Nanobody replacements against a Methanomicrobiales PIN domain protein

The target is a PIN domain-containing protein from Methanomicrobiales, possibly one domain of it, and the binder is a nanobody. Structures and binding effects here are model predictions, and experiments might show something different.

Target: MNNLVIIDTNVLVSGLLNPNGKPAVIIRMMITNFLRIVLDNRIFQEYRVVLSRTKFQFSPDDIEPLLSFFKTNGLWILPPPMLLHLPDPSDLPFIELAHHTHAPVITGNRKHFPDDIIVMTPSEFLQQKSMNNTK

Starting nanobody: QVQLQESGGGLVQPGGSLRLSCAASGSTISGSILGWYRQPPGKQREWVATIILSRMKLYADSVKGRFAISRDNAKNTVYLQMNDLKPEDTAVYYCNAFIDGRNSWGQGTQVTVSS

Numbering is sequential along each chain, with no antibody scheme. The starting design sits on a mostly helical face of the target. Its CDR2 residues Ile52, Leu53, Met56 and Leu58 cover target Leu16, Pro19, Ala24, Ile27, Arg28, Ile31 and Asp62. Ile33 in CDR1 and Phe98 in CDR3 rest on the helix carrying target Pro65, Ser68 and Phe69, while framework Trp47 lies against target Arg28 and Thr32. This design is the first baseline, and each candidate is built on and compared with the baseline of the moment.

Candidate 1. S32E replaces a CDR1 serine that grazes target Pro65. In the model, it seems to hurt binding, and the baseline stays. No reliable pose emerges, so new contacts cannot be read. Glutamate may be a poor neighbor for a helix that already carries the target's Asp61, Asp62 and Glu64.

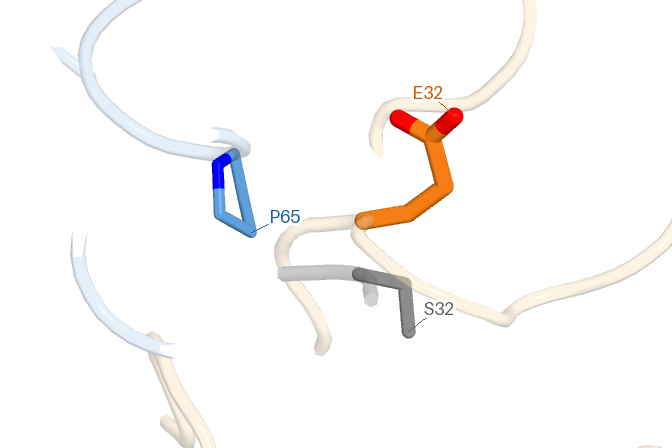
S32E beside target Pro65, with the old side chain in gray, the new one in orange and target residues in blue. In every panel, a dashed line is a polar contact in that particular model; the text follows the consensus of the predictions, so the two can differ.

Candidate 2. L58Y/G101N changes a CDR2 leucine resting on target Pro19 and Arg28, and a CDR3 glycine just touching target Ser68 and Thr72. When introduced into this binder, the pair is predicted to impair binding, and it is dropped. The binder's placement becomes uncertain. Both side chains grow, so either could crowd the interface.

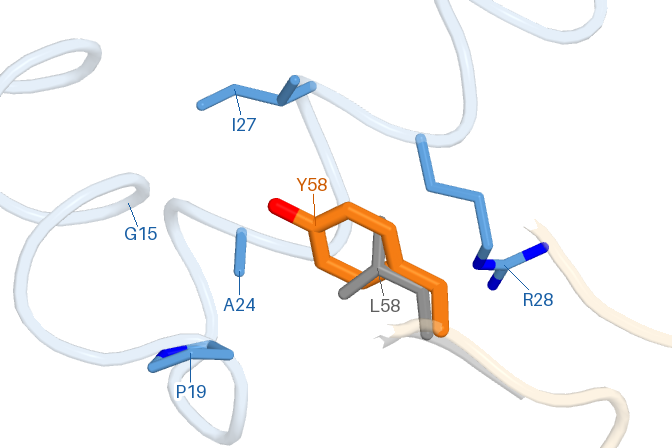
L58Y with target Pro19, Ala24, Ile27 and Arg28.

Candidate 3. G31D adds a side chain in CDR1, where glycine skims target Asp61 and Pro65. The variant shows poorer predicted binding and is set aside. There is no dependable pose to inspect, but repulsion between the new aspartate and target Asp61 is a plausible cause.

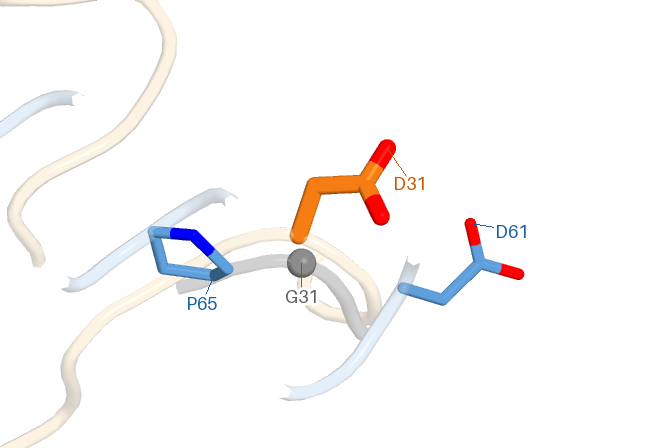
G31D near target Asp61 and Pro65.

Candidate 4. I52V/M56A/K57I alters CDR2, where Ile52 lies on target Ile31, Met56 on target Leu16, Ala24 and Ile27, and Lys57 lightly on target Pro19. The set seems to hurt modelled binding, so the baseline holds. The complex has no settled arrangement. Shortening two nonpolar side chains together may remove too much packing, though no single replacement can be blamed.

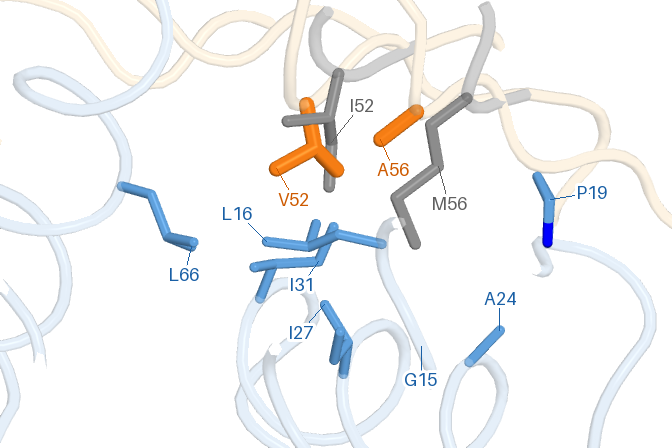
M56A and I52V with target Leu16, Ala24, Ile27 and Ile31.

Candidate 5. G31R/S54K/N103R touches every CDR. Gly31 skims target Asp61 and Pro65, Ser54 brushes target Asp62, and Asn103 has no steady partner. Together the replacements greatly improve predicted binding, and this becomes the baseline. Arg31 lies against Asp61 and Pro65, Arg103 hydrogen-bonds to the backbone of target Ile31, and binder Leu53 gains target Leu16. Lys54 still only brushes Asp62. Positive charge near the acidic patch and the long reach of Arg103 probably help, but their shares are not separable.

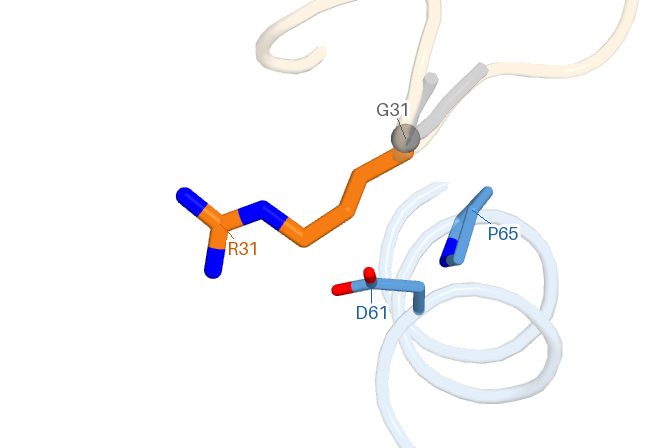
G31R with target Asp61 and Pro65.

Candidate 6. I33Y replaces the CDR1 isoleucine seated among target Ile31, Pro65 and Phe69. The variant shows much poorer computed binding and is discarded. The model cannot place it with confidence. This nonpolar site likely fits a compact branched side chain, with little room for a ring and its hydroxyl.

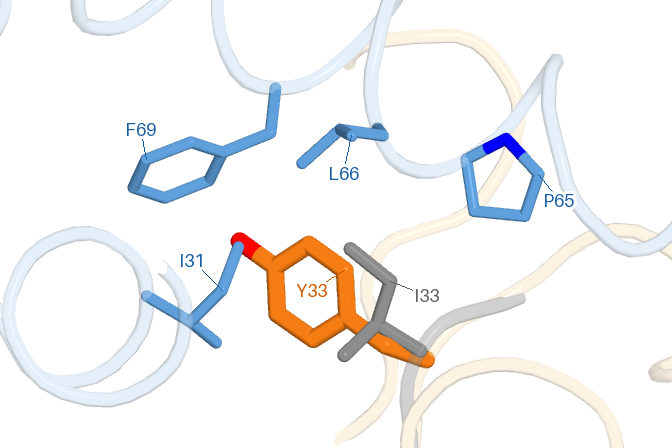
I33Y among target Ile31, Pro65, Leu66 and Phe69.

Candidate 7. S32W/M56I/F98Y changes Ser32, at the edge of target Pro65; Met56, on target Gly15, Leu16, Ala24 and Ile27; and Phe98, on target Ser68 and Phe69. The combination seems to hurt predicted binding badly, and the baseline is unchanged. No trustworthy pose results. Tryptophan's bulk, isoleucine's branching or tyrosine's hydroxyl could each disturb the fit.

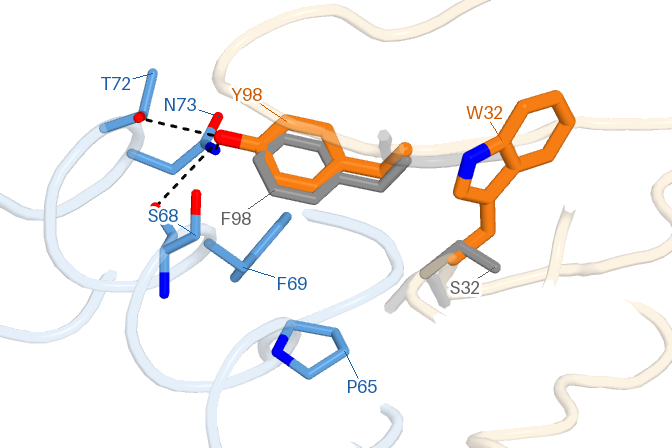
F98Y and S32W with target Pro65, Ser68, Phe69 and Thr72.

Candidate 8. S32E/I33G/R55S alters Ser32 beside target Pro65, Ile33 on target Ile31, Pro65 and Phe69, and CDR2 Arg55, which grazes target Pro19. When introduced, the set is expected to impair binding severely, and it is not kept. The pose is again unresolved. Glycine presumably leaves Ile33's site empty, while the other replacements make the binder more negative against an acidic helix.

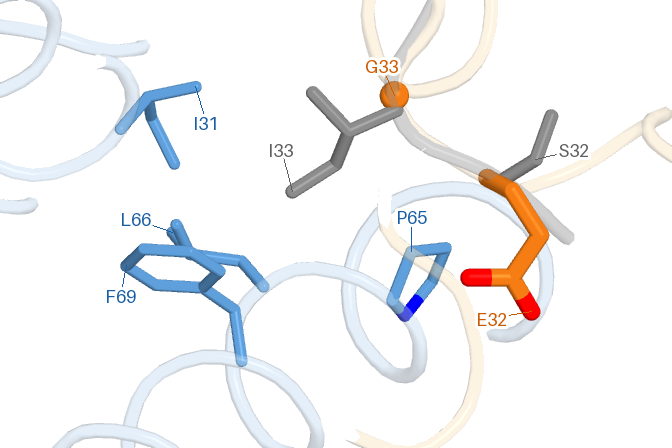
I33G and S32E laid onto the baseline's pose, with target Ile31, Pro65, Leu66 and Phe69.

Candidate 9. L53T shortens a CDR2 leucine touching target Leu16, Phe58 and Asp62. The variant shows essentially unchanged predicted binding, so the baseline stays. Thr53 retains only Asp62, and binder Phe98 loses target Ser68. Leucine's nonpolar contacts appear dispensable, perhaps because a small polar residue is an equally acceptable neighbor for aspartate.

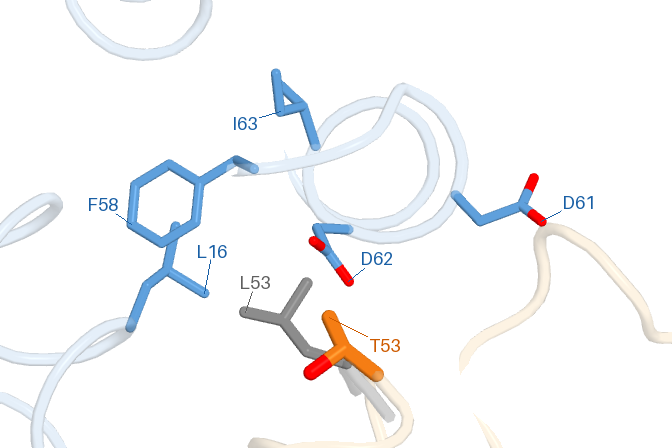
L53T with target Leu16, Phe58 and Asp62.

Candidate 10. S32K/L53F/G101A changes Ser32 near target Pro65, Leu53 on target Leu16, Phe58 and Asp62, and Gly101 near target Ser68 and Thr72. In the model, the set seems to hurt binding and is dropped. Lys32 finds no steady partner, Phe53 meets Leu16, Asp61 and Asp62, and Ala101 rests on Thr72. Binder Phe98 trades Ser68 for target Asn73. The contacts do not clearly explain the loss, though a ring may sit poorly against aspartates.

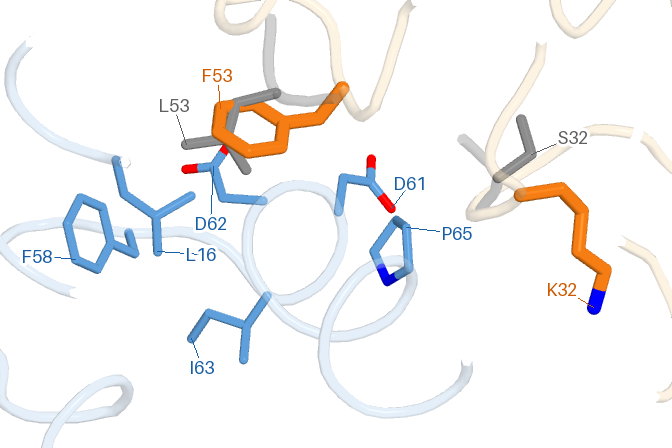
L53F and S32K with target Leu16, Asp61, Asp62 and Pro65.

Candidate 11. R31K/F98L/G101S replaces Arg31 on target Asp61 and Pro65, Phe98 on target Ser68 and Phe69, and Gly101 near target Ser68 and Thr72. In this binder, the combination sharply impairs predicted binding, and the baseline holds. No credible pose is found. Lysine keeps the charge but lacks arginine's flat, hydrogen-bonding head, which may matter; the CDR3 changes could also be responsible.

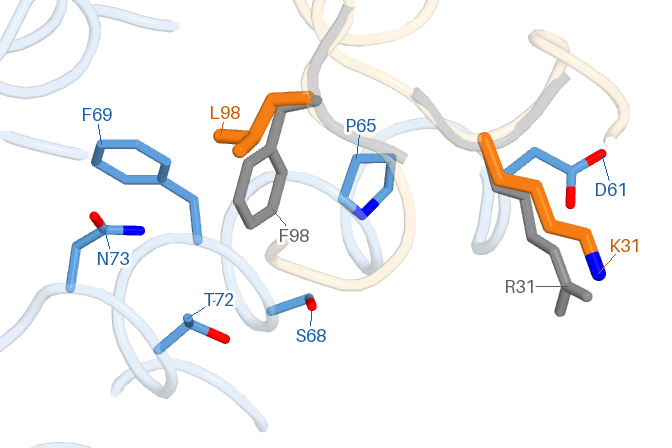
F98L and R31K laid onto the baseline's pose, with target Asp61, Pro65, Ser68 and Phe69.

Candidate 12. R31I/L58I swaps Arg31, on target Asp61 and Pro65, and Leu58, on target Pro19 and Arg28. The variant shows far poorer modelled binding and is set aside. Its position on the target is uncertain. Losing the charge beside Asp61 is one likely cost, and branching closer to the backbone at binder position 58 may be another.

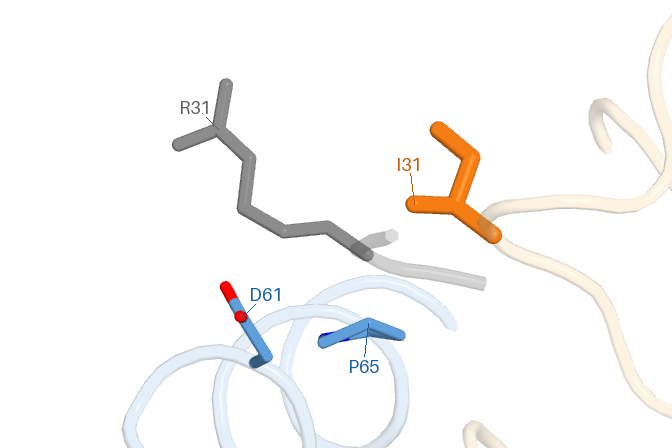
R31I near target Asp61 and Pro65.

Candidate 13. S32A/L53T/K57I changes Ser32 by target Pro65, Leu53 on target Leu16, Phe58 and Asp62, and Lys57 by target Pro19. The set seems to help predicted binding and becomes the baseline. Ala32 has no steady contact, Thr53 touches Asp62 and Pro65, and Ile57 still only grazes Pro19. Elsewhere, binder Arg55 forms a salt bridge with Asp62 and binder Leu58 gains target Ala24, while Arg31 loses packing on target Asp61 and Phe98 on target Ser68. Since L53T alone made little difference, the gain probably needs at least one companion, perhaps through a resettling of CDR2.

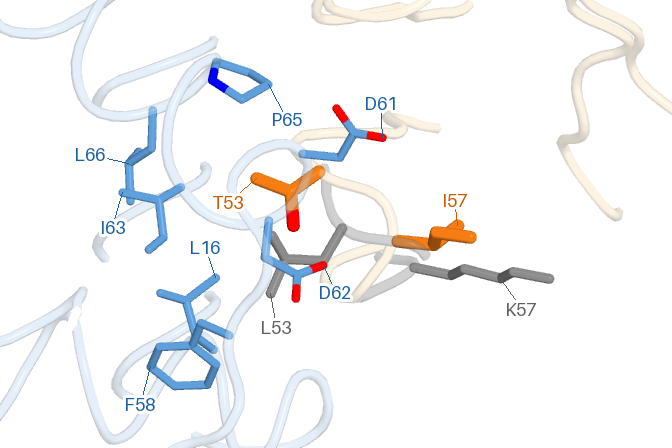
L53T and K57I with target Leu16, Phe58, Asp62 and Pro65.

Candidate 14. R31I/K54N/R103N replaces Arg31, here salt-bridged to target Asp61; Lys54, brushing target Asp62; and Arg103, hydrogen-bonded to the backbone of target Ile31. When introduced, these are computed to impair binding greatly, and they are not kept. Binder Ile31 merely skims target Glu64, Pro65 and Ser68, Asn54 grazes Asp61 and Asp62, and Asn103 has no steady partner. Binder Leu58 also loses target Ala24. Mirroring candidate 5, this suggests the basic residues matter as a group.

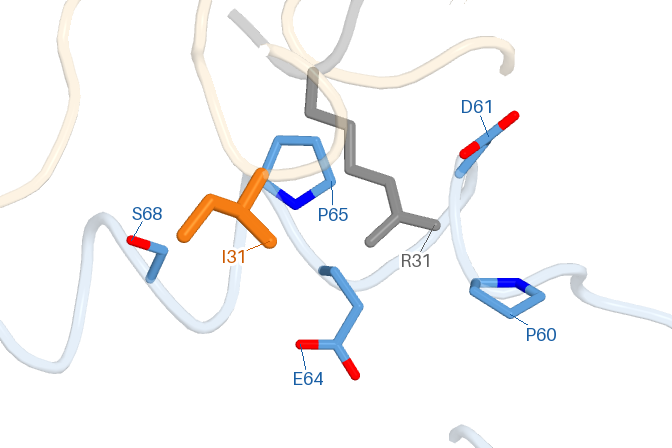
R31I with target Asp61, Glu64, Pro65 and Ser68.

Candidate 15. R55S/F98H changes Arg55, which lies on target Phe58 and forms a salt bridge with target Asp62, and Phe98, on target Phe69 and Asn73. The variant shows much poorer predicted binding, and the baseline stays. Ser55 scarcely reaches target Pro19 and Asp62. His98 keeps Phe69 and hydrogen-bonds to Asn73, and binder Leu58 picks up Pro19. These gains apparently cannot offset losing arginine's reach and charge, making position 98 more polar, or both.

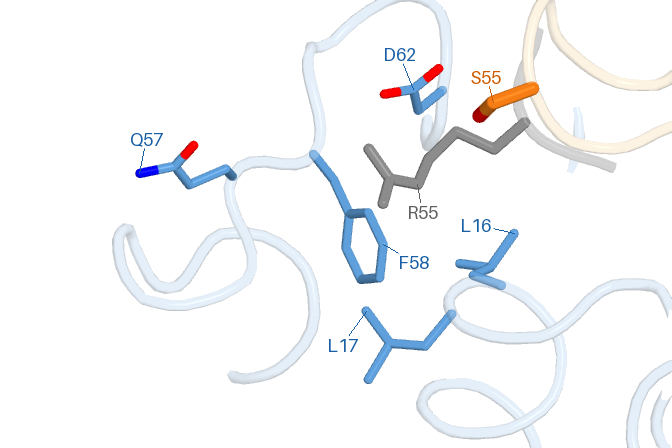
R55S with target Leu16, Gln57, Phe58 and Asp62.

Candidate 16. M56A trims the methionine lying on target Gly15, Leu16 and Ile27. In the model, it seems to help binding, and it joins the baseline. Ala56 touches only Leu16. The binder's Lys54 backbone now hydrogen-bonds to target Asp62, and Arg31 regains packing on target Asp61. Arg55 gives up Asp62, salt bridge included, for a hydrogen bond to the backbone of target Phe56, and Ile52 loses target Ile31. The smaller residue may let CDR2 seat differently. M56A was also in candidate 4, so its effect likely depends on the surrounding sequence.

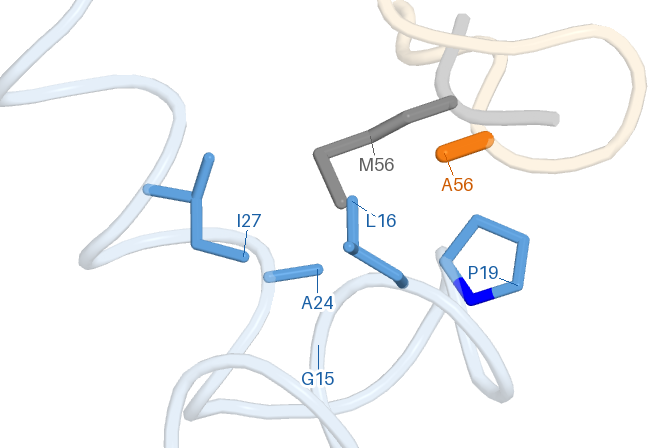
M56A with target Gly15, Leu16 and Ile27.

Candidate 17. S30H/F98L replaces CDR1 Ser30, which grazes target Asp61, and Phe98, now on target Ser68 and Phe69. In this binder, the pair improves predicted binding and is carried forward. His30 still only grazes Asp61, and Leu98 keeps Phe69. Binder Ile33 gains target Leu66, and the backbones of binder Asp100 and Gly101 hydrogen-bond to target Thr72 and Asn73, respectively. Leucine may let CDR3 draw closer, but it is not tested alone, and it fared poorly with different companions in candidate 11.

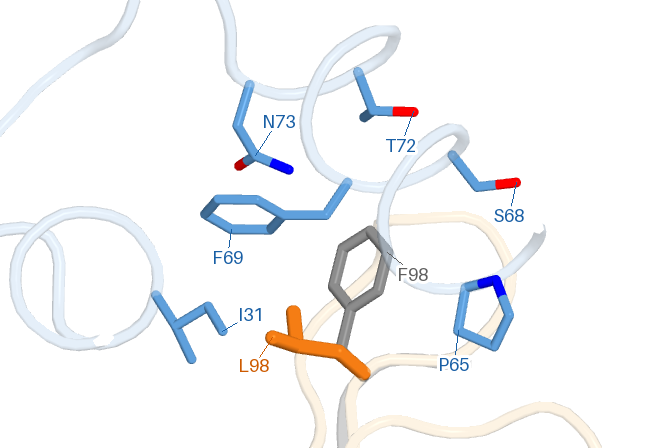
F98L with target Ser68, Phe69, Thr72 and Asn73.

Candidate 17 is the best design overall, with a confidently modelled interface and far better predicted binding than the start. It carries S30H/G31R/S32A/L53T/S54K/M56A/K57I/F98L/N103R.

Final nanobody: QVQLQESGGGLVQPGGSLRLSCAASGSTIHRAILGWYRQPPGKQREWVATIITKRAILYADSVKGRFAISRDNAKNTVYLQMNDLKPEDTAVYYCNALIDGRRSWGQGTQVTVSS

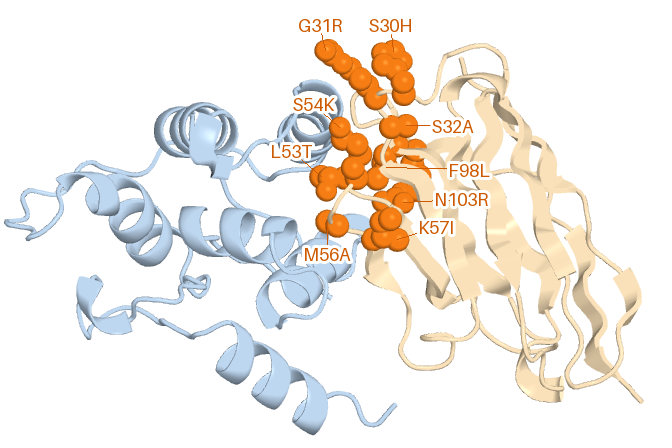
The final complex, with the target in pale blue, the binder in pale orange and side chains that differ from the start as orange spheres.

Against this target, the predictions favor a closely fitted nonpolar core bordered by basic residues. Binder Ile33 fills the site at target Ile31, Pro65 and Leu66, Ile52 covers target Ile27 and Ile31, and Leu58 meets target Ala24 and Arg28. Framework Tyr37 and Trp47 rest on target Thr32, though neither was varied. Modest side chains suit the rest in the final setting: threonine at binder position 53, alanine at 56 against target Leu16, and leucine at 98 against target Phe69, with Gly101 kept where the CDR3 backbone meets the target.

At the border, the predictions favor binder Arg31 pairing with target Asp61, Lys54 beside target Asp62, and Arg55 and Arg103 reaching the target backbone at Phe56 and Ile31. Evidence for these comes from combined replacements. The clearest things to avoid, each tested alone, are acidic residues at binder positions 31 and 32 and tyrosine at 33. Combinations that remove the arginines, strip Ile33 or alter Leu58 also fare poorly in the model.